# Shaping a minibinder against lumazine synthase

The target, 6,7-dimethyl-8-ribityllumazine synthase: MLHIKTIEGQLDAKGLKFAIVATRFNDFIVDRLIGGACDYLQRHGCDRENLTIVRIPGAFEMPLVAKKLAHSGKYDGIIALGAVIRGATPHFDFVSNEASKGLAQACLESGVPLGFGLLTTDNIEQAIERAGSKAGNKGAEAAAAVLETVRVMEQL

The starting binder, 93 residues long: MTVEEAFEEALEIAKEEGWTDKMIEILKKGIDRLLEILKEKGYDGAETQVPQPERGQVNFKIAGKAYVLHIDEDLDQKVYESDPDMKVKVYPN

Predicted complex (target, then binder):
């Protein structure tokens, strides 16, 4: 290890700007994901005025809005937050897959790191568990991944 | 809007969204169950937000809490109550 050059991202959000794209559907879950992401970034030095929250109807609209934000030149990182719960029809798989593909495309095309915090679960209990107030919050995890990736990208 | 108006709107939107007759029947039973819960809590006269039905799930915000009717793949419905403090209560059918 000591003989291999290693590039790592410092978990310091000072000076960085983030956009959070968050669905209104399932807001009782998504609001907690937003809280987790914002809390994580602020505890790591991000000023509140450097965070922007953009509310959208649902996961279907997420790739379009994320792409626009990523190409705006205004943000160092994008965090996508939502919750889609499997129900009585197969619509779940379509929405989940299209959102994931579109977010990945937005990230690669723009070069702007993007955190994937779209919960896709079999039931509401699973989604609530992943929107916890501590280490179990997927919004905080997505924010952490973006922050680290931003700091890695700066060194490349 | 009132709780009753929100329930009627939820049923209309579910029909427009193409929920099956069976799913609508189940939703009506869930709405009746939720009304019983709200009456027991004294919330039956509370203001609520317009519901947002989506393929087997309807979410309401009543008296500062989220109430969710969710129909799973087996056509079983549960009523969920979530308050701002992350506490979730599940009411059996």
């Amino acid at each position: 290890m000591l003989h291999i050059k290693t590039i790592e991202g410092q978990l310091d959000a000072k000076g960085l700007k983030f956009a959070i794209v968050a669905t209104r559907f399932n807001d009782f879950i998504v609001d907690r994901l937003i809280g987790g992401a914002c809390d994580y970034l602020q505890r790591h030095g991000c000023d509140r005025e450097n965070l922007t929250i953009v509310r959208i109807p649902g996961a279907f609209e997420m790739p379009l809005v994320a792409k626009k934000l990523a190409h705006s030149g205004k943000y160092d990182g994008i965090i996508a937050l939502g919750a889609v719960i499997r129900g009585a029809t197969p619509h779940f798989d379509f929405v989940s897959n299209e959102a994931s593909k579109g977010l990945a495309q937005a990230c690669l095309e723009s070069g702007v790191p993007l955190g994937f915090g779209l919960l896709t679960t079999d039931n509401i209990e699973q989604a609530i568990e992943r929107a916890g107030s501590k280490a179990g919050n997927k919004g905080a995890e997505a924010a952490a991944a973006v922050l680290e990736t931003v700091r890695v990208m700066e060194q490349l | 809007m009132t709780v009753e108006e929100a329930f009627e709107e939820a049923l209309e939107i579910a029909k427009e969204e193409g929920w099956t007759d069976k799913m609508i029947e189940i939703l009506k039973k869930g709405i009746d169950r939720l009304l019983e819960i709200l009456k027991e809590k004294g919330y039956d006269g509370a203001e609520t937000q317009v519901p947002q039905p989506e393929r087997g799930q309807v979410n309401f915000k009543i008296a500062g809490k989220a109430y969710v009717l969710h129909i799973d793949e087996d056509l079983d419905q549960k009523v969920y109550e979530s308050d701002p403090d992350m506490k979730v209560k599940v009411y059996p059918n």

The site spans loops and helices of the target. The loops present Phe25, Asn26 and the stretch from Arg86 to Thr89, while the helices present hydrophobic Phe28, Ile124 and Ile128 alongside charged Asp27, Arg32 and Glu125. The binder meets them mainly with its strands and their connecting loops.

All structures and outcomes here come from computation, and none was measured in an experiment. Each variant makes one or more substitutions in the template, meaning the best binder so far, and is compared with it.

## The binder's edge near target Arg32

Problem: What does changing methionine 86 to phenylalanine do in strand 5?

Solution: The modelled interaction stays about the same, and the template is kept. Met86 rests against target Arg32, while Phe86 also reaches target Phe28, Ile29, Ile128 and Ala131. Binder Asp83 loses its backbone hydrogen bond to that arginine, which may offset the added packing.

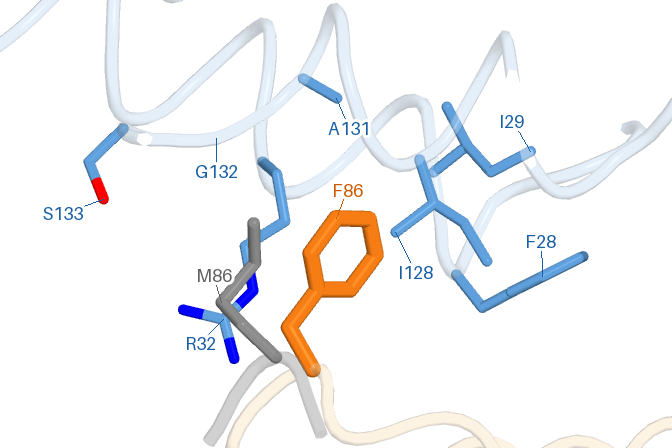
Methionine 86 (gray) to phenylalanine (orange), with target residues in blue, including Phe28, Ile29, Arg32 and Ile128. Throughout, dashed lines are the polar contacts of just the one model drawn; a bond that most other predictions lack is treated as absent in the text.

Problem: In the preceding loop, what follows from proline 84 to glutamate?

Solution: Again the modelled interaction is essentially unchanged, so proline stays. Both residues hydrogen-bond to target Arg32 through the backbone, and the new negative charge forms no salt bridge.

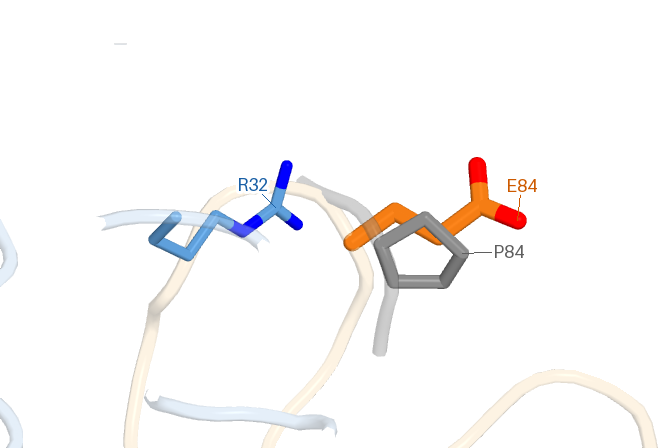
Proline 84 to glutamate, beside target Arg32.

## Around target Phe25 and Ala88

Problem: How does glutamate 54 to tryptophan fare in strand 1?

Solution: The modelled interaction gets weaker. Glu54 lies against target Phe25, but the tryptophan variant cannot be placed reliably. Its large ring system may not fit, even with an aromatic neighbor available.

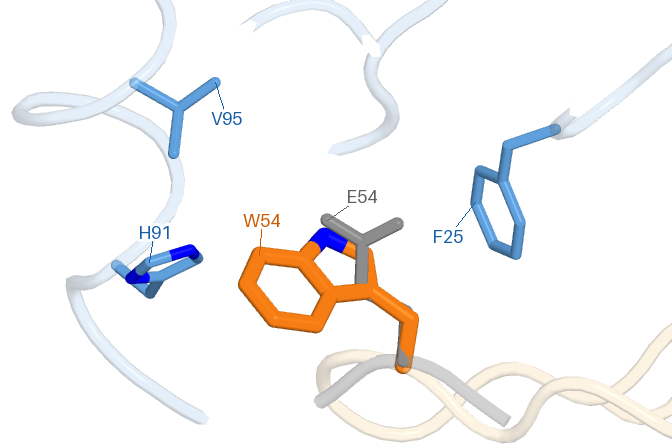
Glutamate 54 to tryptophan, overlaid on the earlier pose with target Phe25, His91 and Val95.

Problem: In the same strand, what about proline 53 to valine?

Solution: The modelled interaction becomes much stronger, and this variant is the new template. Pro53 has no steady target contact, and Val53 only grazes target Phe25. Nearby, however, binder Gln52 gains hydrogen bonds to the backbone of target Arg24 and Asn26, and binder Arg55 meets target Thr89, although the salt bridge from binder Lys78 to target Glu125 is lost. Valine suits strands and restores the backbone NH that proline lacks, so it probably helps by positioning its neighbors.

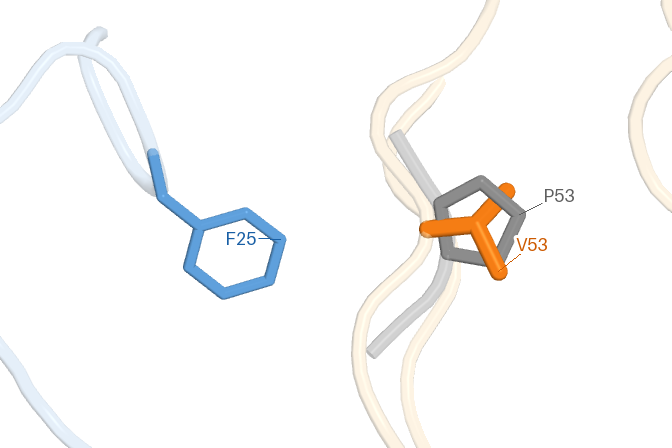
Proline 53 to valine, beside target Phe25.

Problem: What is the effect of leucine 75 to lysine, in a loop?

Solution: It weakens the modelled interaction. Leu75 just brushes target Ala88, and lysine finds no lasting partner. Binder Met23 and Ile71 also lose their contacts with that alanine, and binder Arg55 leaves target Thr89. The leucine may therefore support the binder's local shape.

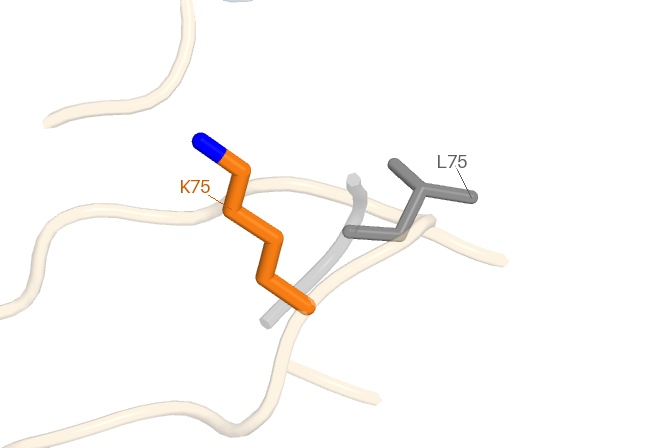
Leucine 75 to lysine, with the old binder overlaid on the new pose and no target residue close enough to draw.

Problem: Back in strand 1, what comes of glutamate 54 to proline?

Solution: A weaker modelled interaction results. Packing against target Phe25 gives way to a glancing contact with target Asn26. Proline probably lacks the reach of glutamate and may distort the strand.

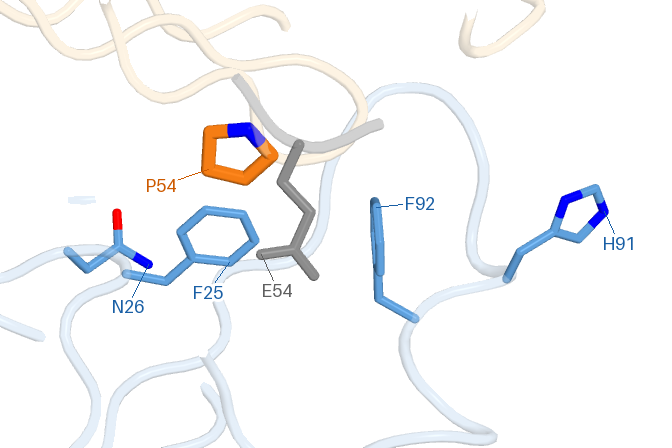
Glutamate 54 to proline, with target Phe25, Asn26, His91 and Phe92.

Problem: How does strand 2 respond to glutamine 57 to tyrosine?

Solution: The modelled interaction gets far weaker. Binder Gln57 touches target Phe25 and hydrogen-bonds to target Asn26, whereas tyrosine lies against target Phe28 in a shifted pose. New contacts with target Asp27, Glu125 and Ile128 do not compensate, and binder Gln52 loses its hold on target Phe25 and Asn26. The ring seems unable to replace the slimmer amide.

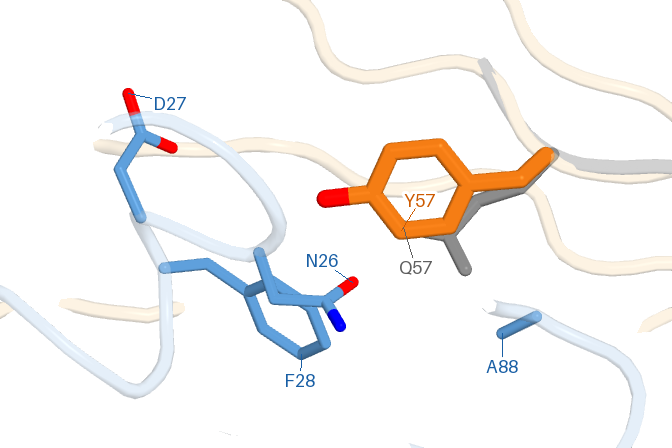
Glutamine 57 to tyrosine, with the old binder overlaid on the new pose near target Asn26, Asp27, Phe28 and Ala88.

Problem: What happens with glutamine 52 to histidine, in strand 1?

Solution: This makes the modelled interaction much weaker. Gln52 bonds to the backbone of target Arg24 and Asn26 while resting on target Phe25, and the histidine variant has no dependable placement. A shorter, stiffer side chain may miss those backbone groups.

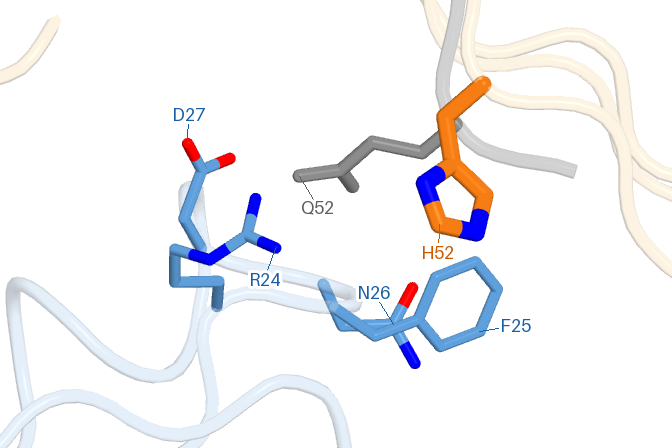
Glutamine 52 to histidine, with target Arg24 through Asp27.

Problem: And glutamine 52 to arginine?

Solution: The modelled interaction weakens. Arginine gives up the backbone hydrogen bonds and lies against target Arg24, where the two positive charges probably repel. Among other losses, binder Asn59 no longer bonds to target Asn26.

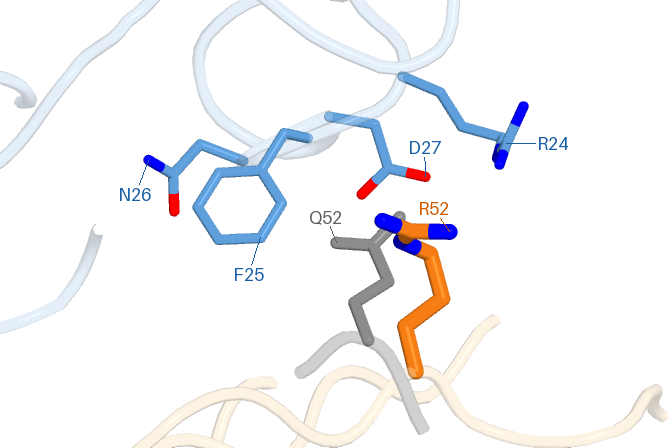
Glutamine 52 to arginine, with target Arg24 through Asp27.

## Across the binder's sheet and loops

Problem: In strand 3, how does histidine 70 to phenylalanine compare?

Solution: The modelled interaction comes out weaker. Both rings contact target Ile85, and phenylalanine adds target Ile124, but it cannot make histidine's hydrogen bond to the backbone of target Arg86. Other packing against target Arg86 and Ala88 disappears too, suggesting that this bond anchors the target loop.

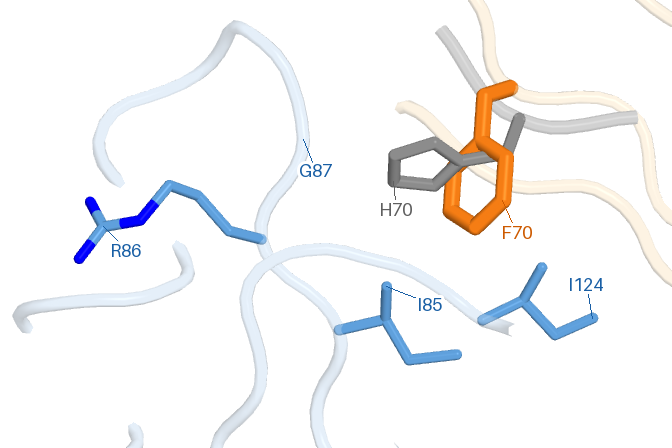
Histidine 70 to phenylalanine, with target Ile85, Arg86, Gly87 and Ile124.

Problem: What if arginine 55 to proline, in a loop, is paired with alanine 66 to valine, in strand 3?

Solution: Together they strengthen the modelled interaction, and both enter the template. Position 55 still meets target Thr89 and His91, position 66 still meets target Phe28, and binder Asp83 loses its backbone bond to target Arg32. These contacts do not explain the gain. Proline may stiffen the loop and valine may fill more space, but neither can be credited alone.

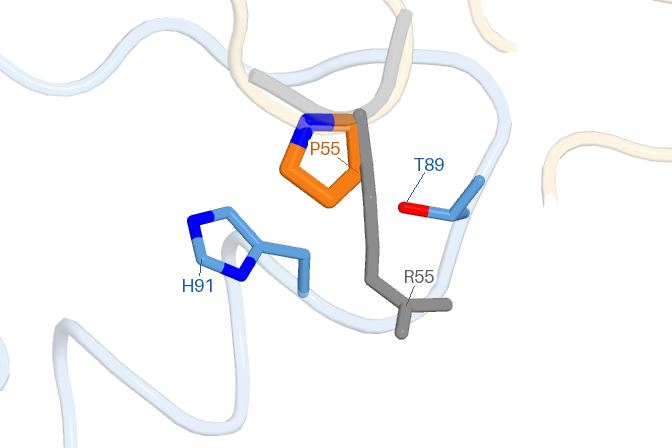
Arginine 55 to proline, with target Thr89 and His91.

Problem: On this template, what does the loop substitution proline 84 to aspartate do?

Solution: The modelled interaction is far weaker. Pro84 makes a backbone hydrogen bond to target Arg32, while the variant's position is uncertain. Glutamate is tolerated here on the starting template, so charge alone is an unlikely cause, and the contacts leave the difference unexplained.

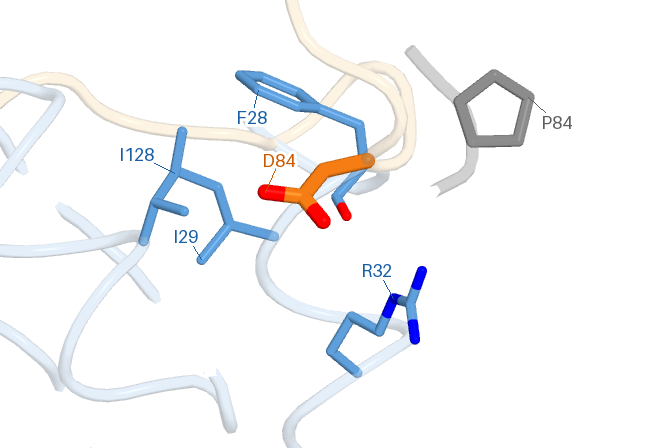
Proline 84 to aspartate, overlaid on the earlier pose with target Phe28, Ile29, Arg32 and Ile128.

Problem: How does tyrosine 80 to histidine play out in strand 4?

Solution: The modelled interaction gets stronger, and His80 is carried forward. Like tyrosine, it contacts target Ile124 and hydrogen-bonds to target Glu125, though it no longer packs against the latter. Binder Met86 gains contact with target Phe28, while binder Glu73 loses a salt bridge to target Arg86. The smaller ring may let the sheet settle more comfortably.

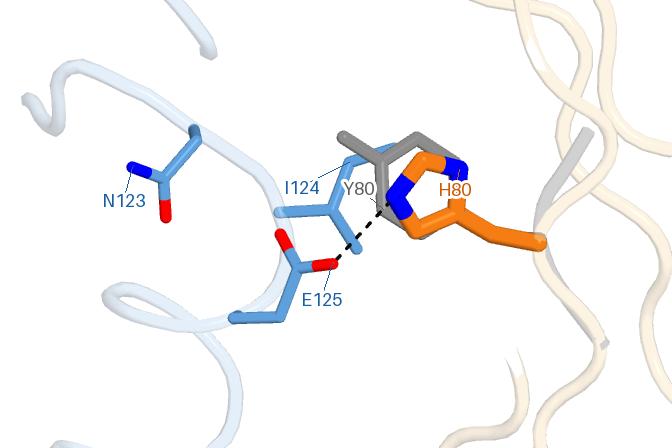
Tyrosine 80 to histidine, with target Asn123, Ile124 and Glu125.

## The target's loops and neighboring helices

Problem: What results from glutamate 54 to aspartate, in strand 1?

Solution: The modelled interaction weakens sharply. Glutamate rests on target Phe25, but aspartate yields no trustworthy pose despite its identical charge. Taken with tryptophan and proline, this suggests a need for a long, slender side chain.

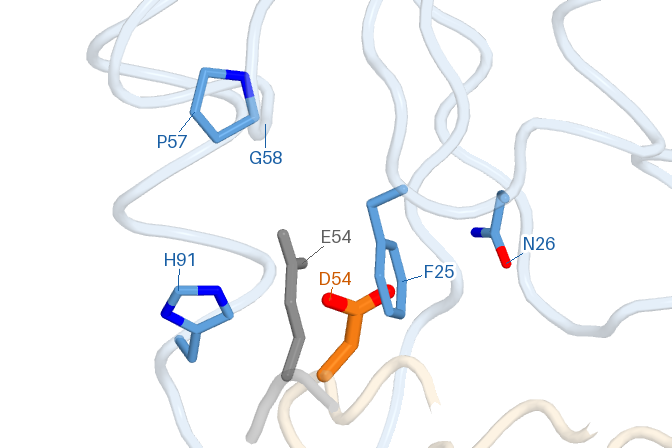
Glutamate 54 to aspartate, overlaid on the earlier pose with target residues including Phe25, Asn26 and His91.

Problem: Two positions away, what about glutamine 52 to aspartate?

Solution: Here too the modelled interaction is much weaker, with no reliable placement. In this template, Gln52 bonds to target Asp27 as well as the target backbone. Aspartate is shorter, lacks the amide's hydrogen-bond donor and may be repelled by that acid.

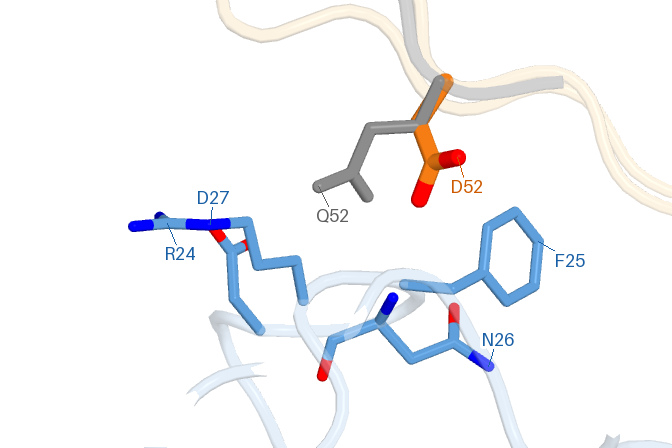
Glutamine 52 to aspartate, overlaid on the earlier pose with target Arg24 through Asp27.

Problem: How do glutamine 57 to phenylalanine and histidine 80 to serine, in strands 2 and 4, fare together?

Solution: The pair leaves the modelled interaction far weaker and the pose unresolved. The original side chains hydrogen-bond to target Asn26 and Glu125, respectively. The tyrosine result casts suspicion on a ring at position 57, but the two effects cannot be separated.

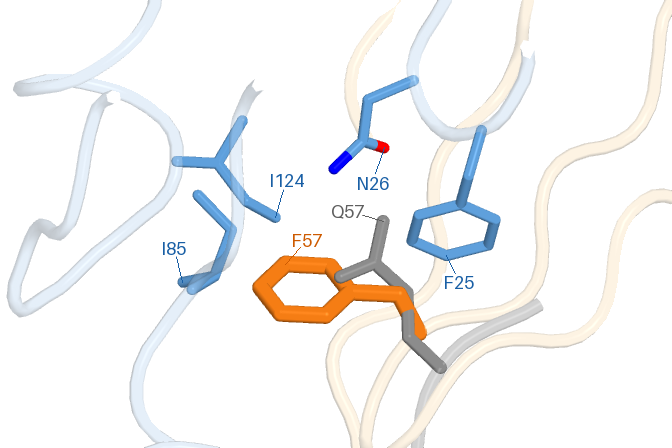
Glutamine 57 to phenylalanine, overlaid on the earlier pose with target Phe25, Asn26, Ile85 and Ile124.

Problem: What follows from aspartate 72 to asparagine, in the loop after strand 3?

Solution: The modelled interaction becomes much weaker. Asp72 only skims target Gly87 and Ala88, yet the variant cannot be positioned with confidence. Such light contacts do not account for this, though the charge may help organize the binder's loop.

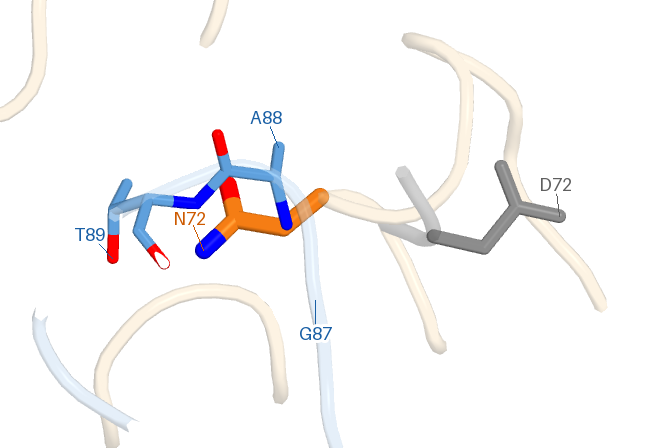
Aspartate 72 to asparagine, overlaid on the earlier pose with target Gly87, Ala88 and Thr89.

Problem: In strand 4, what does serine 82 to valine do?

Solution: It gives a stronger modelled interaction and joins the template. Serine touches target Phe28, whereas valine spans target Phe28 and Ile128, and binder Val88 loses contact with the latter. A branched, nonpolar side chain probably suits this hydrophobic patch better than a hydroxyl.

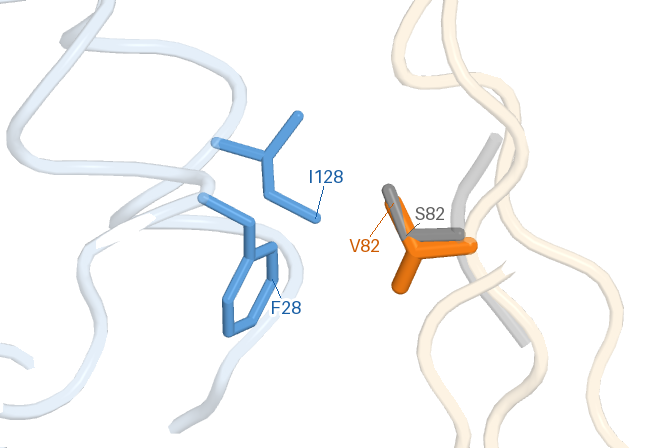
Serine 82 to valine, with target Phe28 and Ile128.

## The whole interface

The best design carries Val53, Pro55, Val66, His80 and Val82. Its interface is confidently predicted, and its modelled interaction is far stronger than that of the starting binder.

Its sequence: MTVEEAFEEALEIAKEEGWTDKMIEILKKGIDRLLEILKEKGYDGAETQVPQVEPGQVNFKIAGKVYVLHIDEDLDQKVHEVDPDMKVKVYPN

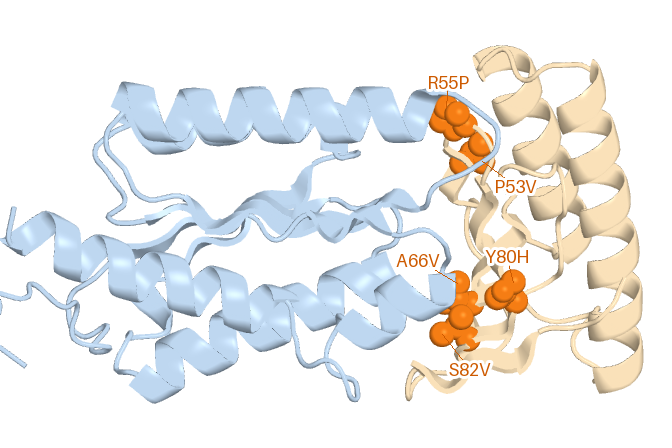
The final complex, with the target pale blue, the binder pale orange and side chains that differ from the start as orange spheres.

Around target Phe25 and Asn26, the predictions favor long, polar binder side chains: glutamines at 52 and 57 and glutamate at 54, with strand-friendly valine at 53. They favor histidines at binder positions 70 and 80, which combine packing with hydrogen bonds to the target's Arg86 backbone and Glu125. Over target Phe28 and Ile128, they favor modest hydrophobic residues such as binder Val82, while Val66 is supported only together with Pro55.

The predictions argue against proline at binder positions 53 and 54, rings at 52, 54 or 57, charge at 52, and aspartate at 54 or 84. They also favor keeping binder Asp72 and Leu75, even though both make little contact with the target.